Side-chain edits to a nanobody directed at a Liquorilactobacillus bacteriocin immunity protein

The surface covered by the binder is a largely helical face of a bacteriocin immunity protein from Liquorilactobacillus, where hydrophobic side chains lie among lysines and arginines, together with part of the C-terminal tail. The binder is a nanobody (VHH). All structures and binding outcomes here are computed predictions, and none comes from an experiment.

Target sequence: MKWYSGGKERGDEAIKIIEELLVELKSNVDNEPLENILLSYKNEIMSKSYSIPLLFNRMNLEISKTIRNHGIKLSDVESKKLKELMNLSNIRYGY

Starting nanobody sequence: QVQLVESGGGLVQPGGSLRLSCAASGFTFSDAVMGWYRQAPGKQRELVARFISEDFLLYADSVKGRFTISGDNAKNTVYLQMNSLKPEDTAVYYCNALRFSDDSPYEYYSYWGQGTQVTVSS

Backbone model:
């Protein structure tokens, strides 16, 4: 039996932040690519189909790609919330 | 071939400053998500800063307000300005480049430099 300290808590916090972000982002149609990514990952987190650390790593990479590739500009509130979401990740990069 | 070369590490007293450089070759750094990571002895490697775009920079909470990531397109170089250094900042600092596959959100390629030692000690 495997116990992931903080994994469920981080998943629940991520869902909360994503829901708040989706409300804020809808005011600007240019945010739609980011909204689509966030909604997809909310659904994956809720399904618990994957290890939460691996899922967060993919989400952060995909958020990064979407922001860069679509030139997304965020309000200060949206940017702060998105950074909080991305900082929930505790992904190891090691040898 | 992709190469990342870090420099600028050293020994510094608490409260001091250092600027790390990461010179990229084999790709244009603005085509990748660039980052700085660090690893202290006996600890896991952790994210310090990530340059996602000119308008979106991500920092670890432990360094926010003290460290600044920036880039110089002409030199194909990413910097980490480290101010107000603390003993707990002592680590090997690694430059990282994340390059994404256009075909899959699950595919990325991660490239690492050799690291540069930062030691904060009185």
């Amino acid at each position: 039996m495997k116990w992931y300290s903080g994994g469920k808590e981080r998943g629940d916090e991520a869902i909360k932040i994503i829901e708040e972000l989706l409300v804020e982002l809808k005011s600007n149609v240019d945010n739609e690519p980011l909204e689509n990514i966030l909604l997809s990952y909310k659904n994956e987190i809720m399904s618990k189909s994957y290890s939460i650390p691996l899922l967060f790593n993919r989400m952060n990479l995909e958020i990064s790609k979407t922001i860069r590739n679509h030139g997304i500009k965020l309000s200060d509130v949206e940017s702060k919330k998105l950074k909080e979401l991305m900082n929930l990740s505790n992904i190891r990069y090691g040898y | 071939q992709v190469q990342l070369v870090e420099s600028g590490g050293g020994l510094v007293q608490p409260g001091g400053s250092l600027r790390l450089s990461c010179a990229a070759s084999g790709f244009t750094f603005s085509d990748a998500v660039m980052g700085w990571y660090r690893q202290a002895p006996g600890k896991q490697r952790e994210l310090v800063a990530r340059f996602i775009s000119e308008d979106f920079l991500l920092y670890a909470d432990s360094v926010k307000g003290r460290f600044t990531i920036s880039g110089d397109n002409a030199k194909n170089t990413v910097y980490l300005q480290m101010n107000s250094l603390k003993p707990e900042d002592t680590a090997v600092y690694y430059c990282n480049a994340l390059r994404f596959s256009d075909d899959s959100p699950y595919e990325y390629y991660s490239y690492w430099g050799q690291g540069t030692q930062v030691t904060v000690s009185s």

Residues are numbered sequentially along each chain, not by an antibody scheme. Every edit is to the nanobody. Each variant is made from, and compared with, the best design so far, called the reference.

The first variant combines Val33→Met in CDR1, Arg50→Tyr and Leu58→Val in CDR2, and Tyr108→Phe in CDR3. At the start, Val33 only grazes target Ser64 and Arg68, and Arg50 is similarly loose against target Asn60, Ser64 and Tyr93. Leu58 rests on target Lys83 and Met86, and Tyr108 on target Leu61. The variant is a better predicted binder and becomes the reference.

In a shifted pose, Met33 lies against target Asn60, Leu61 and Ser64, while Tyr50 hydrogen-bonds to target Asn60 and Ser89 and covers Met86. Val58 keeps target Lys83, and Phe108 meets target Leu54, Asn57 and Arg58. Nanobody Leu98 and Phe100 extend their contacts along that helix, although nanobody Phe56 loses target Met86. Closer packing at positions 33 and 50 plausibly helps, but no single edit can be given the credit.

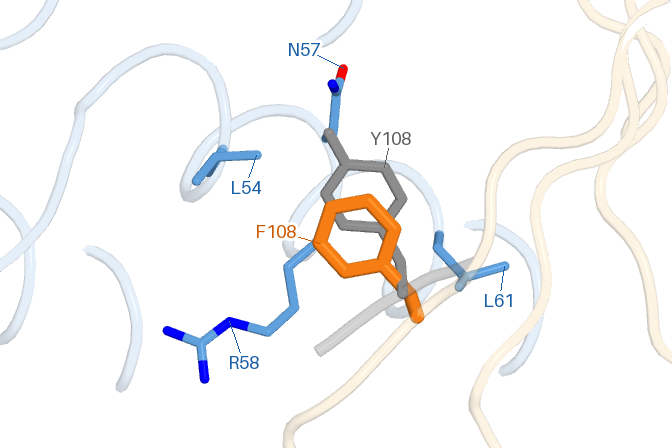
Tyr108→Phe near target Leu54, Asn57, Arg58 and Leu61, with the earlier binder laid onto the new pose, the old side chain gray, the new one orange and target residues blue. Each close-up shows one of several predicted models, with close polar atoms joined by dashes; some don't hold up in repeat predictions, and the text doesn't count them.

Ser110→Asp alters a CDR3 residue that has no consistent contact with the target. Predicted binding is improved, and the edit is carried forward. Asp110 forms a salt bridge with Arg92 in the target's tail. In the nanobody framework, Tyr37 now touches and hydrogen-bonds to the same arginine, and Gln39 bonds to the backbone of target Tyr95, while the bond from nanobody Tyr50 to target Ser89 is lost. The charge pair probably holds the tail against the framework.

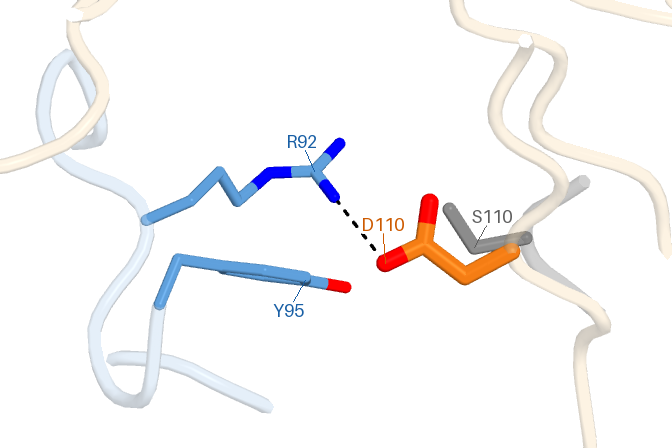
Ser110→Asp with target Arg92 and Tyr95.

Phe100→Leu replaces a CDR3 ring that spreads across target Arg58, Leu61, Glu62 and Lys65. The edit is predicted to be tolerated, without benefit, so the reference stands. Leu100 retains only target Leu61 and Lys65, while nanobody Tyr50 and Phe108 regain target Ser89 and Leu54, respectively. The remaining hydrophobic contact may suffice, or these gains may offset the loss.

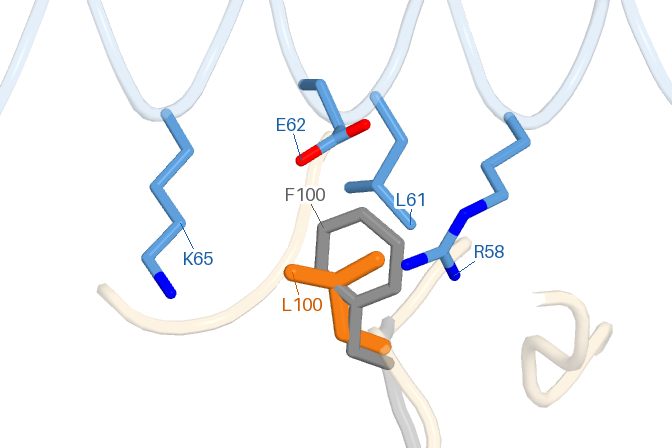
Phe100→Leu with target Arg58, Leu61, Glu62 and Lys65.

Phe100→His puts a different ring over the same target patch, from Arg58 to Lys65. This variant is expected to be a much weaker binder and is dropped. No reliable pose emerges, so its contacts are unknown. Since leucine serves here, the position seems to need hydrophobicity more than aromaticity, and histidine is probably too polar.

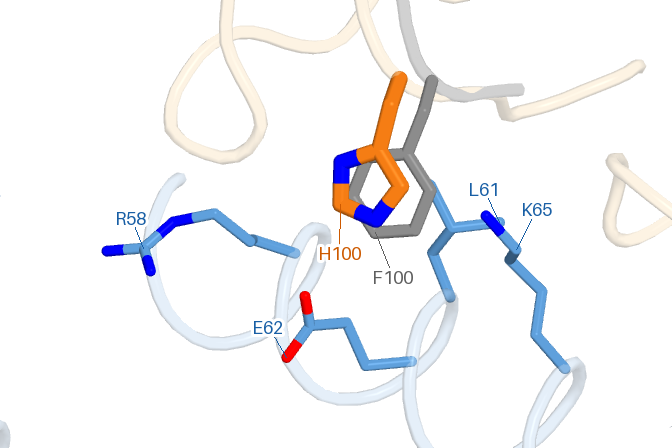
Phe100→His with target Arg58, Leu61, Glu62 and Lys65.

Val58→Ile adds a carbon to a side chain that, in the current reference, only brushes target Lys83, Met86 and Asn87. The modelled interface deteriorates sharply, and valine stays. Ile58 sits against target Lys83 and Met86, but the framework loosens from the target's tail: nanobody Tyr37 and Gln44 no longer pack against target Arg92 and Ile91, and Gln39 loses its bond to target Tyr95. The extra bulk may tilt the nanobody, although the local contacts do not explain so large an effect.

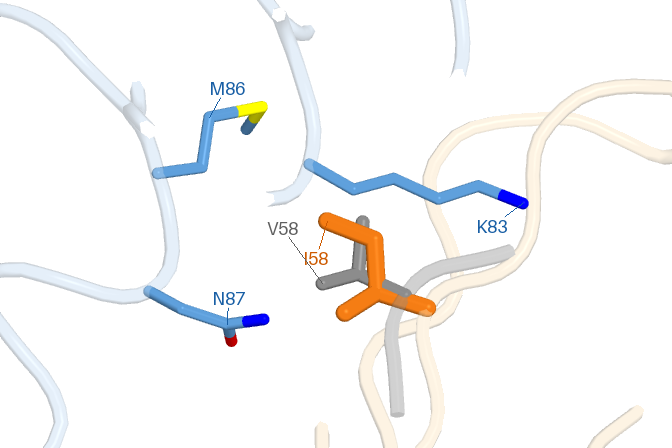
Val58→Ile beside target Lys83, Met86 and Asn87.

Ser53→Thr enlarges a CDR2 residue in marginal contact with target Ile67 and Arg68. The edit is predicted to be advantageous, and this variant becomes the reference. Thr53 settles against target Arg68, with no evident change elsewhere. Its added methyl group likely offers some nonpolar surface to the long arginine side chain.

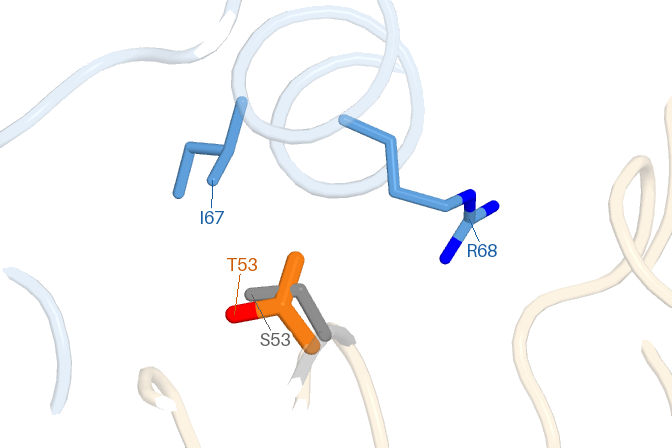
Ser53→Thr beside target Ile67 and Arg68.

Ser30→Arg changes a CDR1 residue that shares a backbone hydrogen bond with target Arg68. Predicted binding is unchanged, and serine is retained. Arg30 makes the same bond and nothing more, which suggests that this contact depends little on the side chain at position 30.

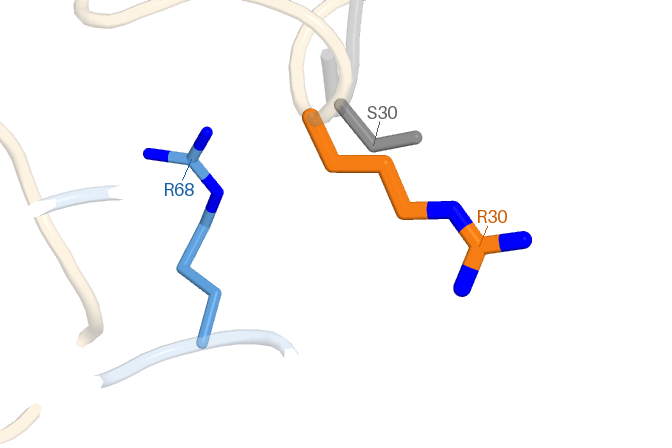
Ser30→Arg with target Arg68.

Leu57→Glu introduces a charge at a CDR2 position linked to target Lys83 by a backbone hydrogen bond. The variant is an equivalent predicted binder and is not adopted. The bond persists, but Glu57 forms no salt bridge with the lysine, presumably because its side chain points away from the target.

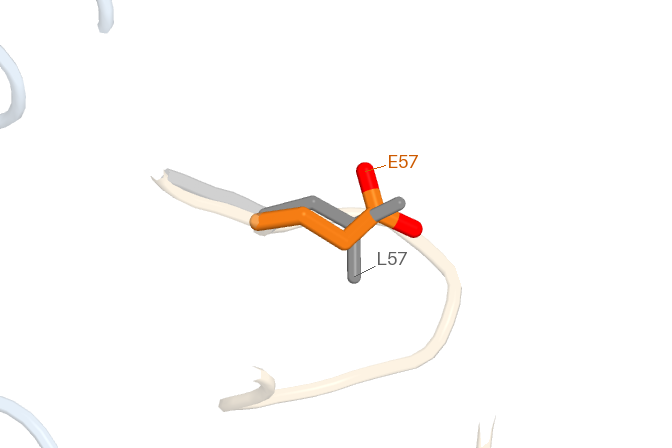
Leu57→Glu, with no target residue near enough to be drawn.

Ile52→Arg replaces a CDR2 side chain nestled among target Ser64, Ile67 and Met86. The edit is predicted to be severely damaging and is discarded. The nanobody can no longer be placed with confidence. A long, charged side chain probably finds neither room nor solvation in this mostly nonpolar site.

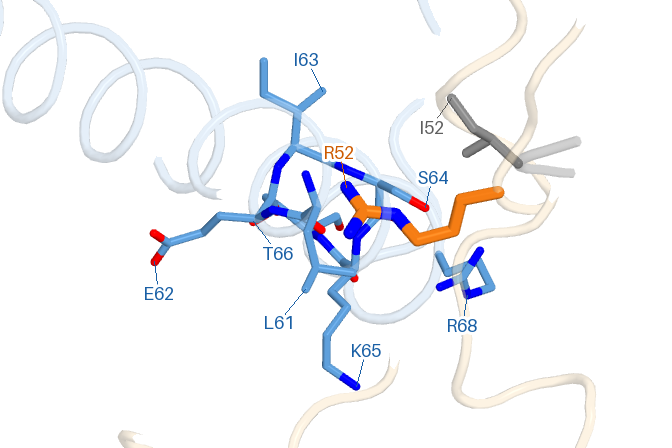
Ile52→Arg, laid onto the reference pose, with target Leu61 through Thr66 and Arg68.

Asp110→Gly removes the side chain that pairs with target Arg92. Predicted binding is reduced, and aspartate is kept. Along with the salt bridge go the contacts of nanobody Tyr37 with target Arg92 and of nanobody Gln39 with target Tyr95. Nanobody Tyr50 recovers target Ser89 and Phe108 reaches target Leu61, evidently without making up the difference. This nearly mirrors Ser110→Asp and supports the idea that the carboxylate secures the tail.

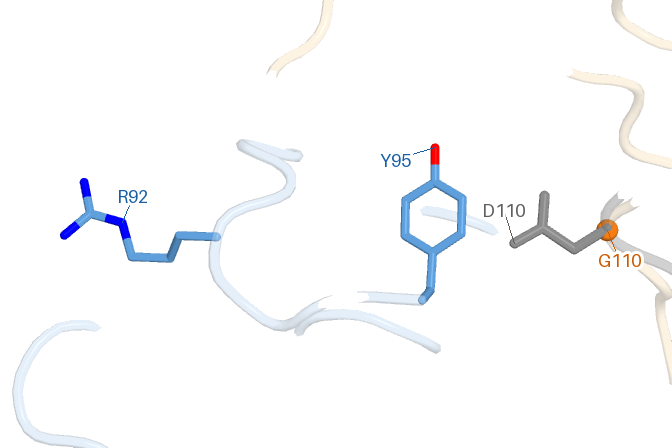
Asp110→Gly with target Arg92 and Tyr95.

Arg99→Ser shortens a CDR3 residue that only skims target Leu61. The modelled interface is about as good as before, and the reference stands. Ser99 is just as peripheral, and nanobody Gln39 picks up some packing against target Tyr95. Neither length nor positive charge appears important at position 99.

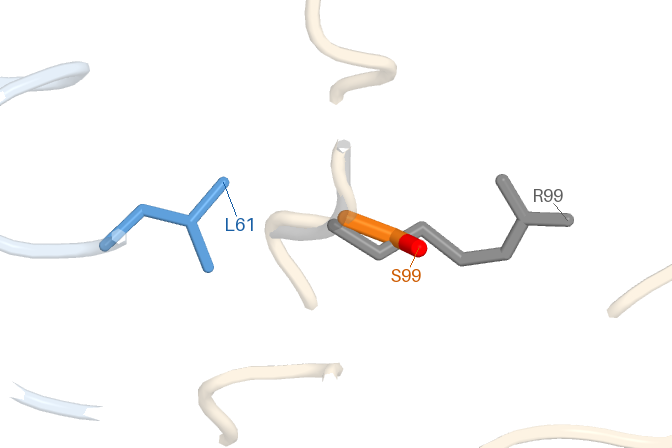
Arg99→Ser near target Leu61.

Another variant combines Asp31→Ala and Met33→Tyr in CDR1 with Phe51→Tyr and Phe56→Pro in CDR2. In the reference, Asp31 forms a salt bridge with target Lys65, Met33 covers target Asn60, Leu61 and Ser64, and Phe51 has no stable partner on the target. Phe56 occupies a pocket lined by target Ile67, Leu74, Ser79, Leu82 and Lys83. The variant is a far poorer predicted binder, and none of its edits is kept. It has no dependable pose. A lost charge pair, crowding at position 33 and an emptied pocket are all plausible causes, but they cannot be separated.

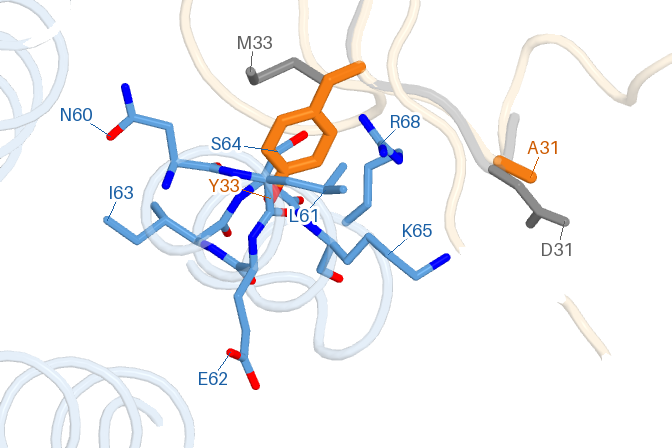
Met33→Tyr and Asp31→Ala, laid onto the reference pose, with target Asn60 through Lys65 and Arg68.

Tyr106→His exchanges a CDR3 ring that leans on target Arg58. Predicted binding is essentially unchanged, and tyrosine remains. His106 hardly reaches the arginine, so this contact seems to contribute little, perhaps because nanobody Phe100 and Phe108 also cover that residue.

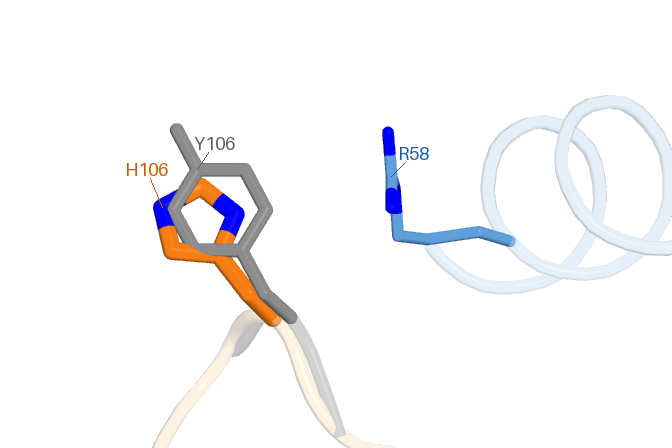
Tyr106→His with target Arg58.

Ile52→Tyr places an aromatic ring where isoleucine meets target Ser64, Ile67 and Met86. The variant is expected to be a far weaker binder and is set aside. Its position on the target is too uncertain for contacts to be assigned. Because uncharged tyrosine fares badly just as arginine does, excess size is a likely shared cause.

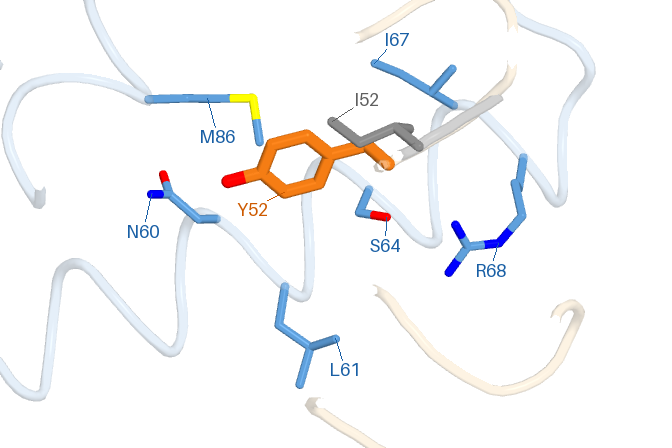
Ile52→Tyr, laid onto the reference pose, with target Asn60, Leu61, Ser64, Ile67, Arg68 and Met86.

Ser30→Asp, Tyr50→His, Ile52→Thr and, in CDR3, Leu98→Arg are made together. Beforehand, Ser30 has its backbone bond with target Arg68, and Tyr50 bonds to target Asn60 and covers Met86. Ile52 contacts target Ser64, Ile67 and Met86, and Leu98 lies on target Asn57 and Leu61. Predicted binding is greatly reduced, and the reference is retained.

Asp30 keeps the backbone bond, but His50 makes no lasting contact, and Thr52 gains a hydrogen bond to target Ser64 while losing Met86. Arg98 preserves the leucine's contacts and bonds to the backbone of target Asn57. Nanobody Glu46, Phe56 and Tyr106 form new interactions with target Arg92, Met86 and Arg58, respectively, but nanobody Tyr37 and Gln39 let go of the tail. The new interactions apparently fail to replace those lost, though no one edit can be blamed.

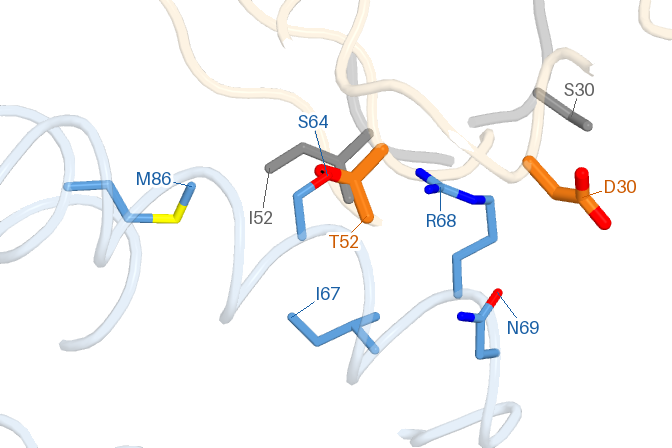
Ile52→Thr and Ser30→Asp with target Ser64, Ile67, Arg68, Asn69 and Met86.

Tyr106→Ser removes the ring next to target Arg58 altogether. The edit is predicted to be tolerated, but brings no gain and is not kept. Ser106 has only a glancing contact with the arginine, and nanobody Gln39 adds packing against target Tyr95. Together with the histidine variant, this suggests that position 106 does not need a ring.

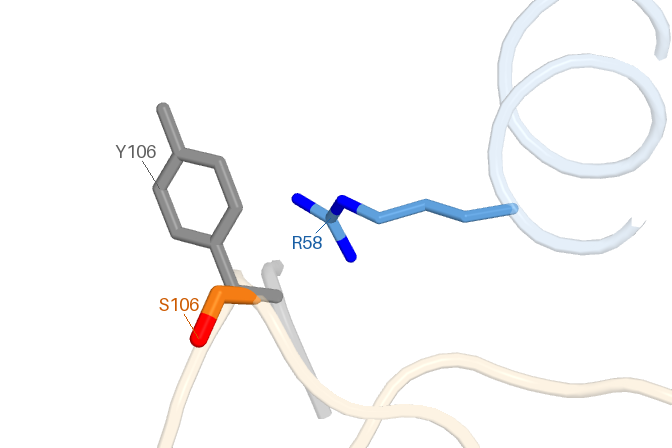
Tyr106→Ser with target Arg58.

The best design overall carries Val33→Met, Arg50→Tyr, Ser53→Thr, Leu58→Val, Tyr108→Phe and Ser110→Asp. It is expected to be a much stronger binder than the starting nanobody, and its interface is modelled with confidence.

Final nanobody sequence: QVQLVESGGGLVQPGGSLRLSCAASGFTFSDAMMGWYRQAPGKQRELVAYFITEDFLVYADSVKGRFTISGDNAKNTVYLQMNSLKPEDTAVYYCNALRFSDDSPYEFYDYWGQGTQVTVSS

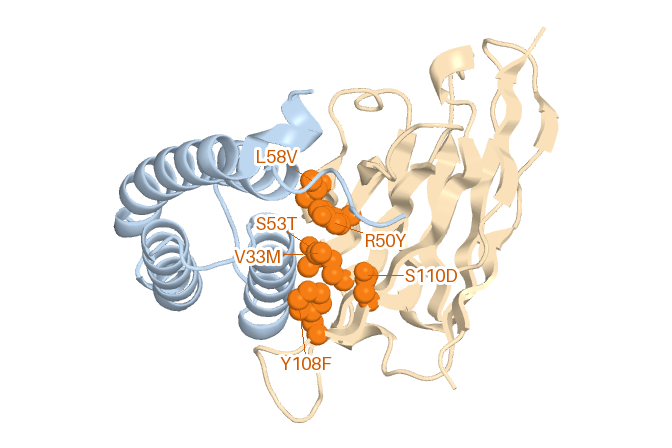
The whole final complex, with the target pale blue, the nanobody pale orange and the side chains that differ from the start as orange spheres.

On the target's helices, the predictions favor well-fitted hydrophobic side chains. Nanobody Ile52 suits the site formed by target Ser64, Ile67 and Met86, either phenylalanine or leucine at position 100 covers target Leu61 and Lys65, and threonine is preferred to serine at position 53, beside target Arg68. Nanobody Met33, Tyr50, Phe56, Leu98 and Phe108 extend this packing, and Asp31 pairs with target Lys65, although none of these is tested alone. At the tail, the predictions favor aspartate at position 110, opposite target Arg92, accompanied by framework contacts from Tyr37, Gln39, Gln44, Arg45, Leu47 and Trp112.

The predictions disfavor large or charged residues at nanobody position 52, a polar ring at 100, isoleucine in place of valine at 58, and loss of the acid at 110. The single edits at positions 30, 57, 99 and 106, where contact is peripheral or involves the backbone, leave predicted binding about the same, making these the likeliest places to accept variation.